The starting design was a helical minibinder of 64 residues, lying against helices of a DNA-binding MarR family transcriptional regulator from Actinomycetota.

The target had this sequence: MTEASGGGLAERWREVLACYSRVSCALDRELQEAHGIGMSEFEALDRMAESPHPKVKMHQLGADMYLSQSALSRTVARLERAGLLERGSCPEDRRAVFVSLTEAGRALHARARVTQRAVLAERFDSDADPAPCEPSDTTDGTPVDASSLTTA

The binder began as: NRMARGIAELERIIAEVKRDMGDGPDTRRLLREQRATLHNMRYMMFSYLEGRFGRAEARALMNQ

This is the structural model for those sequences.
């Protein structure tokens, strides 16, 4: 079955994906260069900083970010190694792992948020097409791991 | 402002995908496969709007 050529829904969807892939690549690179974290690490910090609770269940964090358990585990491990968050257990639920921000995590989040907003403003306020994400020999856009869907 | 129009265009395309493809198994599979990508797009759009206009206005714009 063939969709109509010249602007079908699938083609428009691919165009939107390409645009956001370029912005995502730029954001990930700038966060990495300035702060040593990627987009997934930033979103985890951002969600924990905005949570009304000082501890967040790891499973819930992954569900809210649409990350697989393995991708979330890698993200949390990087943040833990960097001293930006710490894990804990729940006495009432042995199977629940909690995460919380350290003081260093709060401080880094505040600085990284400025970078994230500046990159988004630059990319979304401009009327010109954004430059491709290739400031050196690296040409990969490396989006967050999208191989998994959340399970219901 | 082309990127602001691009954000509105993204929301329109997402709505069109939901309407035009119906609620069949192919549509559900596509949306599941793209859920992380759609989340990322909406997260960045909200973050941009929050930085530009503040949280209350960003929430209002995302709910249109």
């Amino acid at each position: 079955m063939t969709e109509a050529s010249g602007g079908g829904l699938a083609e428009r969807w691919r165009e939107v994906l390409a645009c956001y892939s370029r912005v995502s690549c730029a954001l990930d690179r700038e966060l990495q260069e300035a702060h040593g974290i990627g987009m997934s690490e930033f979103e985890a910090l951002d969600r924990m900083a905005e949570s009304p609770h000082p501890k967040v269940k790891m499973h819930q964090l992954g569900a809210d970010m649409y990350l697989s358990q393995s991708a979330l585990s890698r993200t949390v491990a990087r943040l833990e190694r960097a001293g930006l968050l710490e894990r804990g257990s729940c006495p009432e639920d042995r199977r629940a792992v909690f995460v919380s921000l350290t003081e260093a995590g709060r401080a880094l989040h505040a600085r990284a948020r400025v970078t994230q907003r500046a990159v988004l403003a630059e990319r979304f306020d401009s009327d010109a097409d954004p430059a491709p994400c290739e400031p050196s020999d690296t040409t990969d856009g490396t989006p967050v791991d999208a191989s998994s869907l959340t399970t219901a | 402002n082309r990127m602001a129009r691009g954000i509105a265009e993204l929301e329109r395309i997402i709505a069109e995908v939901k309407r035009d493809m119906g609620d069949g198994p192919d549509t559900r599979r596509l949306l599941r496969e793209q859920r992380a990508t759609l989340h990322n797009m909406r997260y960045m759009m909200f973050s941009y709007l929050e930085g530009r206009f503040g949280r209350a206005e960003a929430r209002a714009l995302m709910n249109q």

All structures and binding effects here were predicted; no binder was made or tested.

The binder's first helix rested against the target's Leu9, Arg12, Trp13 and Val16. Its second reached the target's Tyr20, Glu43, Tyr66 and the stretch from Gln116 to Asp125, while its third added a salt bridge to target Glu50. Each new design was built from the best so far, the reference, and compared with it.

The first design carried Met21Leu, in a binder loop where the methionine had no lasting contact with the target. Predicted affinity was about the same, and the starting design remained the reference. Leucine found no partner either, and a salt bridge between binder Glu50 and target Arg113 disappeared at no evident cost.

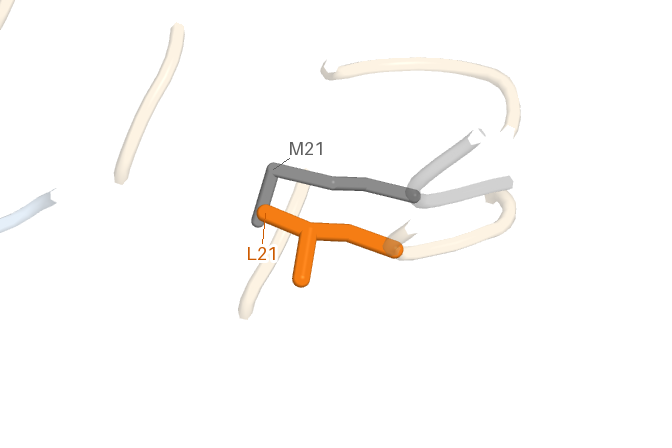
Met21Leu, with the old binder laid onto the new pose, the old side chain gray and the new orange; target residues, blue in close-ups, are too distant to appear here. The close-ups each come from a single predicted structure, whose polar contacts are dashed; the discussion ignores those that don't recur across predictions.

Tyr43Phe removed a hydroxyl from the binder's second helix, where the tyrosine had leaned on target Glu43 and hydrogen-bonded to target Asp46. The modelled interface improved greatly, and this design became the reference. The phenylalanine lay against the target's Phe42, Glu43 and Asp46. Burying a hydroxyl means stripping away its water, which a hydrogen bond does not always repay, so the plain ring probably settled here more easily.

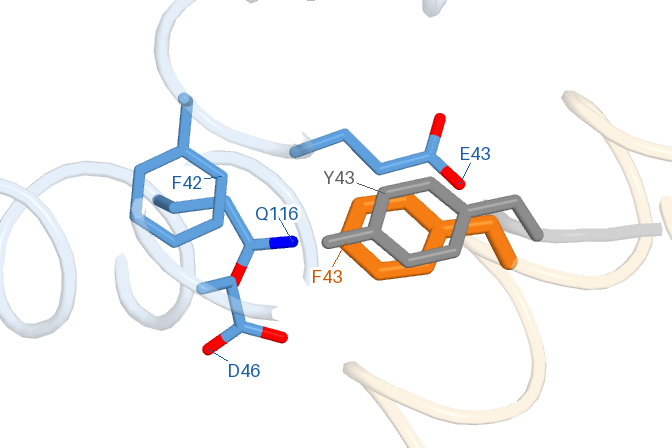
Tyr43Phe beside the target's Phe42, Glu43, Asp46 and Gln116.

The next design combined Glu11Gln with Met21Leu. Binder Glu11, in the first helix, had no regular partner, while Met21 now grazed the target's Leu9 and Thr151. The pair was far inferior by the score and was dropped. Neither new side chain held on to the target, and the contacts did not explain so large a loss.

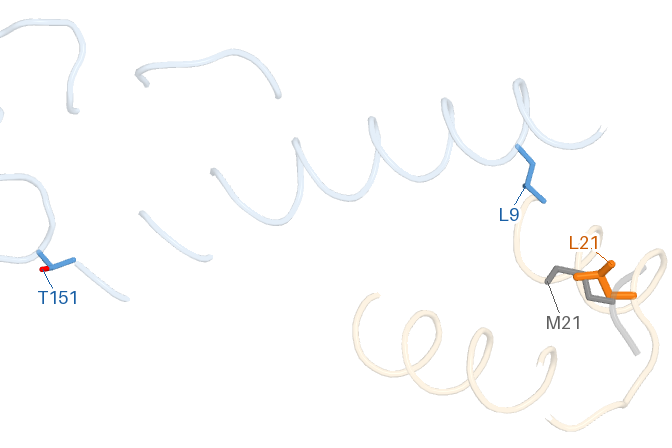
Met21Leu with the target's Leu9 and Thr151.

Ile13Tyr and Arg55Lys came together. The isoleucine, in the binder's first helix, had touched target Leu9 and Arg12; the arginine, in the third, had paired with target Glu50 near target Arg113. Predicted affinity was lower, and neither mutation was kept. Tyrosine met the target's Leu9 and Trp13 but left Arg12, while lysine preserved the salt bridge without the nearby like charge. The bulkier ring may have fitted poorly, though its effect was not isolated.

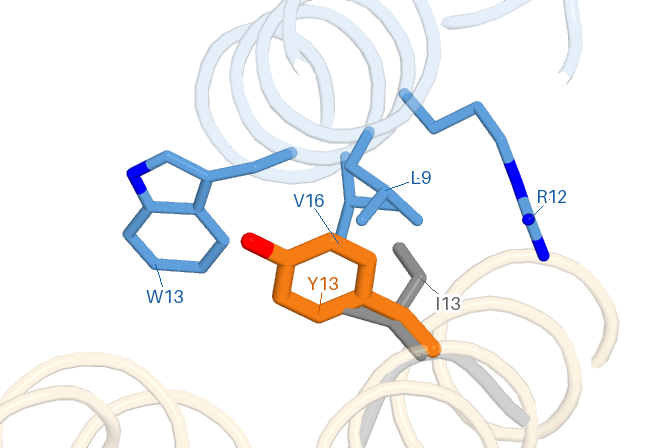
Ile13Tyr among the target's Leu9, Arg12, Trp13 and Val16.

Phe43Ala replaced the binder ring lying on target Phe42, Glu43 and Asp46 with a methyl group. By the model, this design was far less likely to bind. Alanine made no stable contact, and binder His39 also lost its hold on target Glu43 and Met65. The ring apparently both filled space and steadied its neighbour, and it stayed.

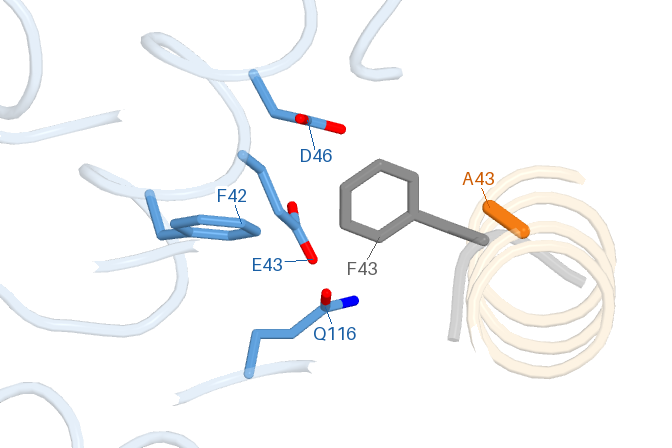
Phe43Ala with the target's Phe42, Glu43, Asp46 and Gln116.

Arg35Phe and Thr37Phe put two rings on the binder's second helix, where Arg35 had touched target Tyr66 and Thr37 had touched target Trp13 and Tyr20. The modelled interface deteriorated, so the reference stood. Both rings kept those partners, and binder Phe37 also reached target Leu17. The added bulk may have strained the fit, but neither mutation could be blamed alone.

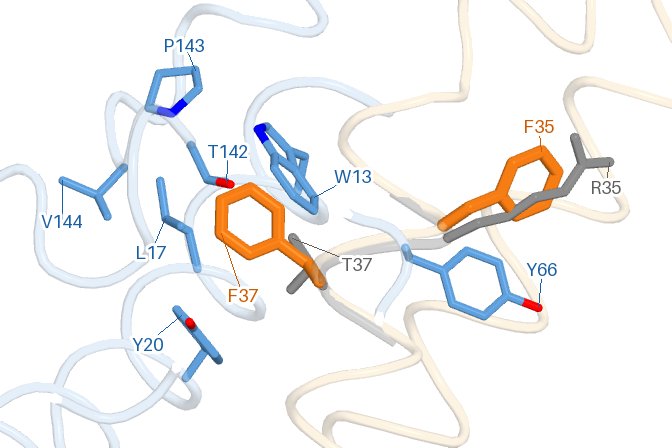
Thr37Phe and Arg35Phe with target residues including Trp13, Leu17, Tyr20 and Tyr66.

Met21Leu then returned by itself, on a reference whose loop methionine brushed target Leu9 and Thr151. It was inferior by the score and was set aside. Leucine lost those light contacts, and binder Arg2 gave up its salt bridge to target Asp129 and approached the like-charged target Arg22. A small shift in pose might explain why a previously neutral mutation now carried a cost.

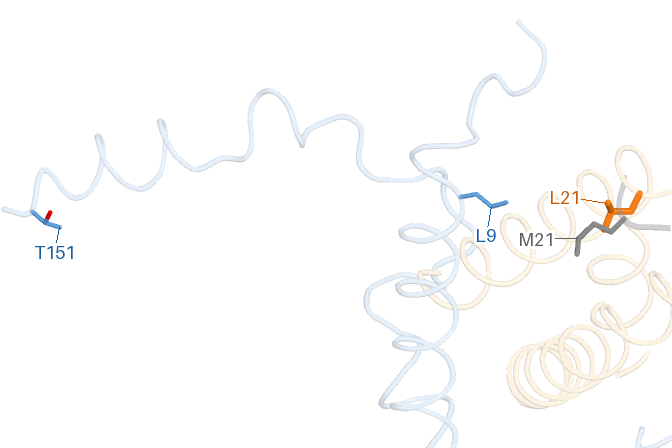
Met21Leu near the target's Leu9 and Thr151.

Phe43Asn placed a short amide where the binder's ring had met target Phe42, Glu43 and Asp46. Predicted affinity was much lower, and phenylalanine was retained. Asparagine only skimmed target Glu43 and Arg47, and binder Glu9 and Leu10 came away from target Val16. A small polar group probably could not replace the ring's broad surface.

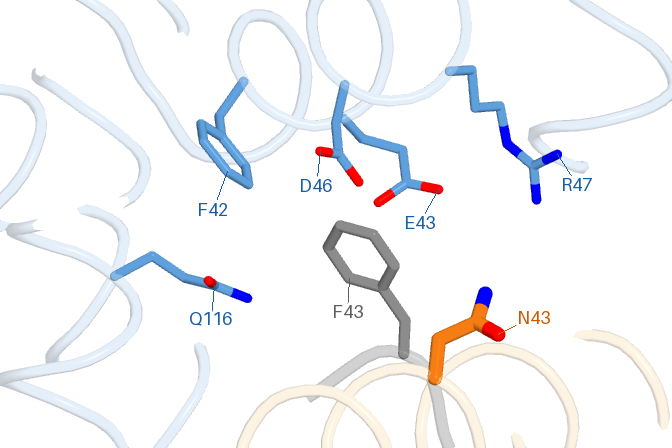
Phe43Asn with the target's Phe42, Glu43, Asp46, Arg47 and Gln116.

Leu30Lys changed a residue in the binder's second helix that had rested on target Trp13 and Leu149. The design was about level by the score, leaving the reference in place. Lysine made no persistent contact, which suggested that the leucine's contacts had contributed little.

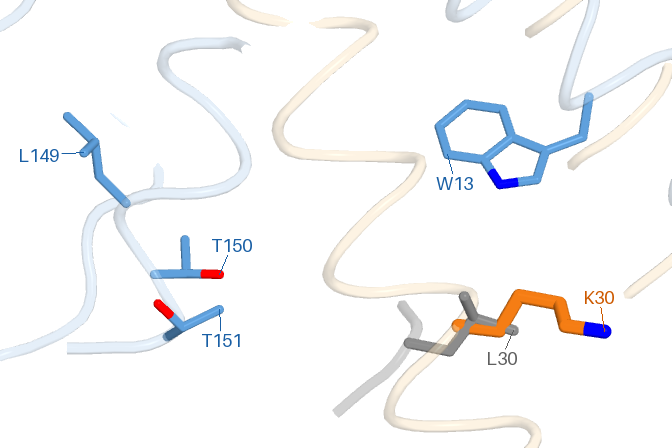
Leu30Lys with the target's Trp13, Leu149, Thr150 and Thr151.

Phe43Gln brought a longer amide to the binder position whose ring had covered target Phe42, Glu43 and Asp46. The modelled interface deteriorated sharply, and the mutation was discarded. Glutamine only brushed target Arg47, and the binder's first helix lost contacts with target Val16, Val23 and Asp129. Extra reach was apparently no substitute for a flat, nonpolar face.

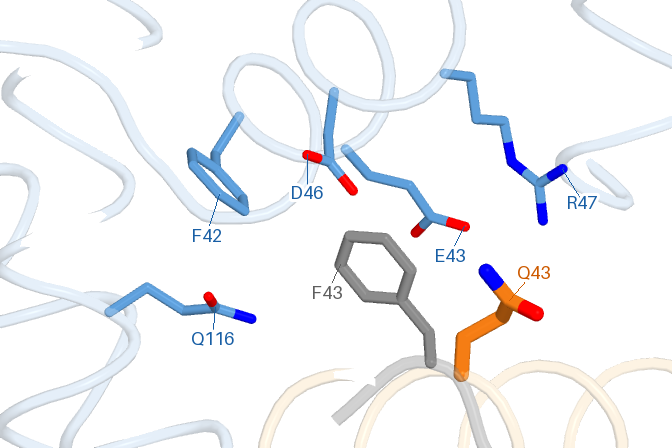
Phe43Gln with the target's Phe42, Glu43, Asp46, Arg47 and Gln116.

With Arg35Val, the long, charged binder side chain against target Tyr66 became short and nonpolar. The model found this design about as likely to bind, and it was not adopted. Valine still touched target Tyr66, so that contact seemed to need neither length nor charge.

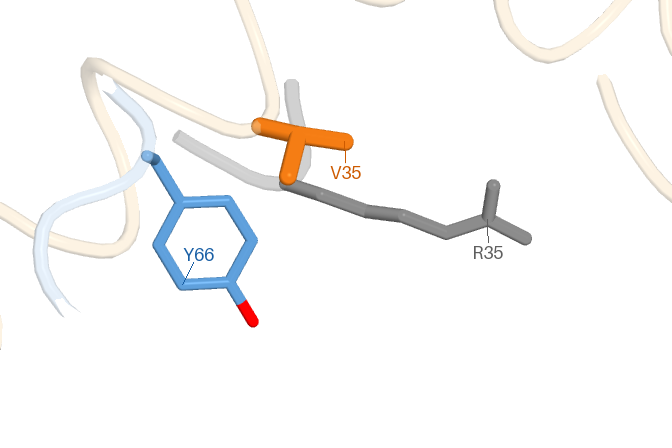
Arg35Val beside the target's Tyr66.

Arg2Gly and Gln34Leu altered the binder's first and second helices. Arg2 had formed a salt bridge with target Asp129, and Gln34 had lain against target Trp13. Predicted affinity hardly moved, and the reference held. Glycine lost the bridge and merely grazed target Cys19, while leucine stayed on target Trp13. Either both changes mattered little or their effects cancelled.

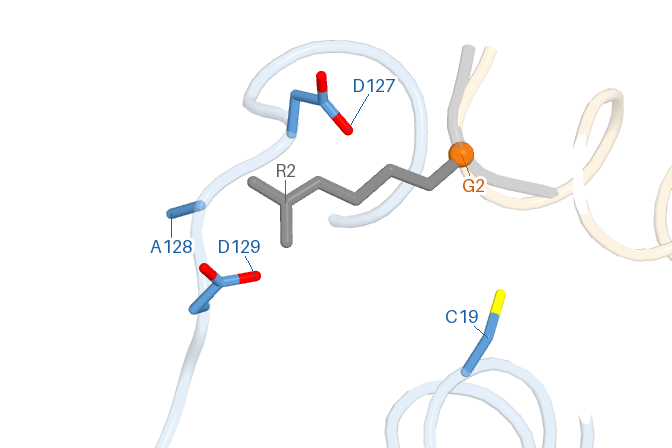
Arg2Gly with the target's Cys19, Asp127, Ala128 and Asp129.

Asn1Met and Gln34Met followed. The asparagine at the binder's amino terminus had just reached target Phe124, and the glutamine had sat on target Trp13. This design was superior by the score and became the reference, with both mutations joining Phe43. Binder Met1 now settled against target Phe124, and binder Met34 kept the contact with target Trp13. Flexible, nonpolar methionines probably suited these aromatic rings better than the amides had, though the gain could not be assigned to either alone.

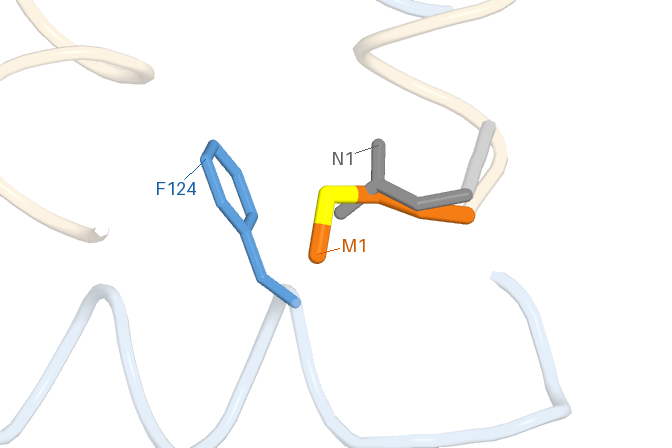
Asn1Met beside the target's Phe124.

Tyr48Lys and Arg52Asp changed the far end of the binder's second helix. The tyrosine had lain across target Leu120, Ala121, Phe124 and Asp125, hydrogen-bonding to that aspartate, with which the arginine had formed a salt bridge. The modelled interface neither improved nor deteriorated appreciably, and the pair was not kept. Lysine retained the nonpolar partners, the new aspartate had no lasting contact, and both bonds to target Asp125 vanished. Lysine's hydrocarbon stem may have stood in for the ring, perhaps helped by a new backbone hydrogen bond between binder Met1 and target Arg22.

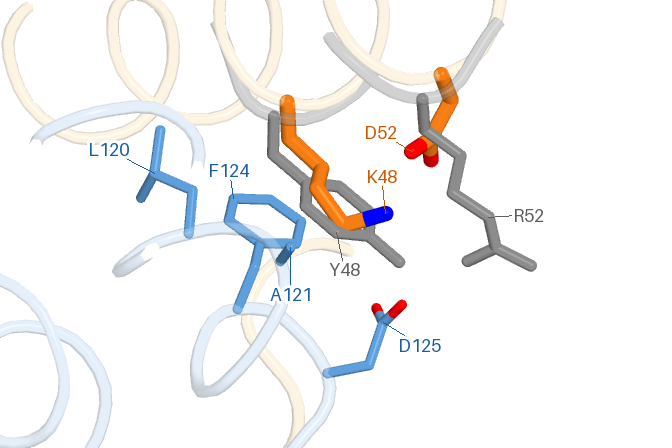
Tyr48Lys and Arg52Asp with the target's Leu120, Ala121, Phe124 and Asp125.

Gly51Glu added an acidic side chain to the binder's second helix, where glycine had lightly touched target Arg117. Predicted affinity was essentially unchanged, so the glycine stayed. Glutamate rested against that arginine without forming a salt bridge, which may be why the fuller contact brought no clear gain.

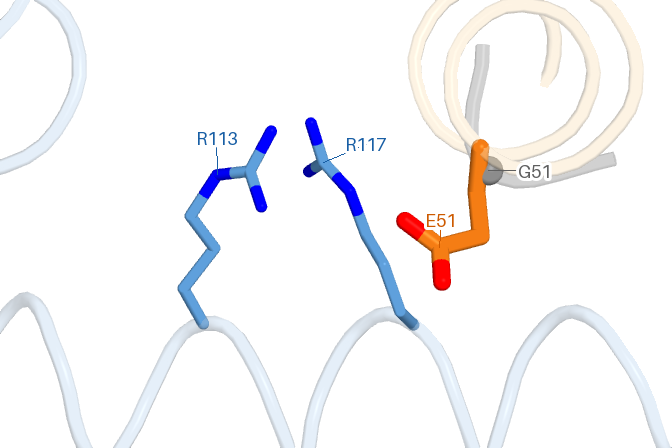
Gly51Glu near the target's Arg113 and Arg117.

Met44Leu put a branched side chain in the binder's second helix, where methionine had nestled among target Tyr20, Val23, Ser24, Leu27, Met39 and Leu120. By the model, binding was about equally likely, and the reference remained. Leucine kept target Tyr20, Met39 and Leu120 but lost the others. Filling that part of the largely nonpolar pocket seemed to be enough.

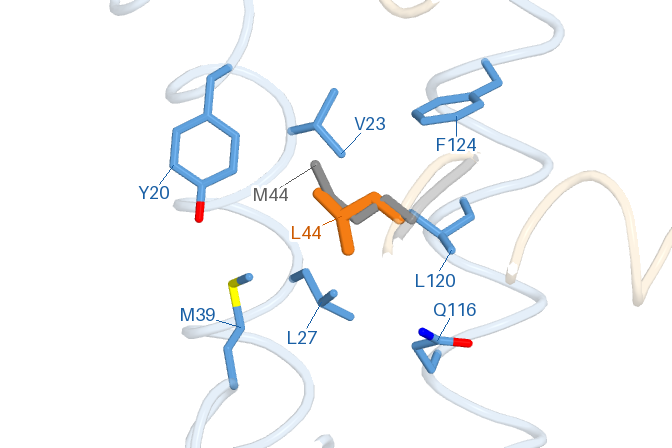
Met44Leu among target residues including Tyr20, Val23, Leu27, Met39 and Leu120.

The best design overall carried Asn1Met, Gln34Met and Tyr43Phe. It was far superior to the start by the score, and its interface was predicted with confidence.

Its sequence was: MRMARGIAELERIIAEVKRDMGDGPDTRRLLREMRATLHNMRFMMFSYLEGRFGRAEARALMNQ

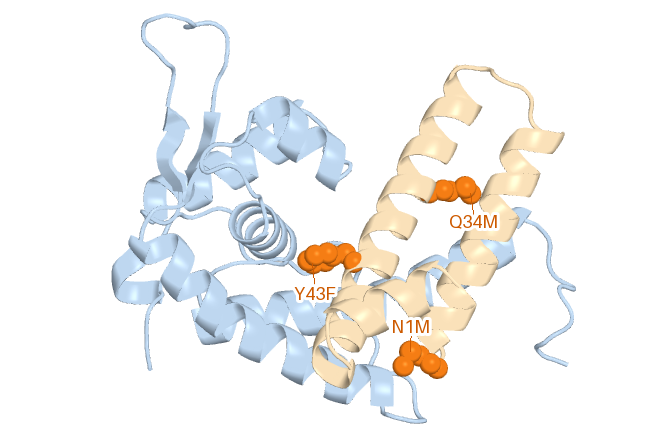
The final complex, with the target pale blue, the binder pale orange, and the binder's Met1, Met34 and Phe43 as orange spheres.

Above all, the predictions favored a plain aromatic ring at binder position 43, against target Phe42, Glu43 and Asp46. Tyrosine, alanine, asparagine and glutamine all fared far worse there, so charged neighbours on the target did not imply a need for a polar side chain. The predictions also favored methionines, as a pair, at binder positions 1 and 34, against target Phe124 and Trp13. Binder position 44 accepted either methionine or leucine in its pocket, and position 35 either arginine or valine. Binder Met3, Leu10 and Met41 supplied further nonpolar contact and His39 a hydrogen bond to target Glu43, although none of them was varied.

The salt bridges to target Asp125 and Asp129 appeared less important, since each was lost in a double mutation with little net change. Besides replacing Phe43, the changes the model disfavored were leucine at binder position 21 once Phe43 was present, and the combinations that put bulky rings at positions 13, 35 and 37.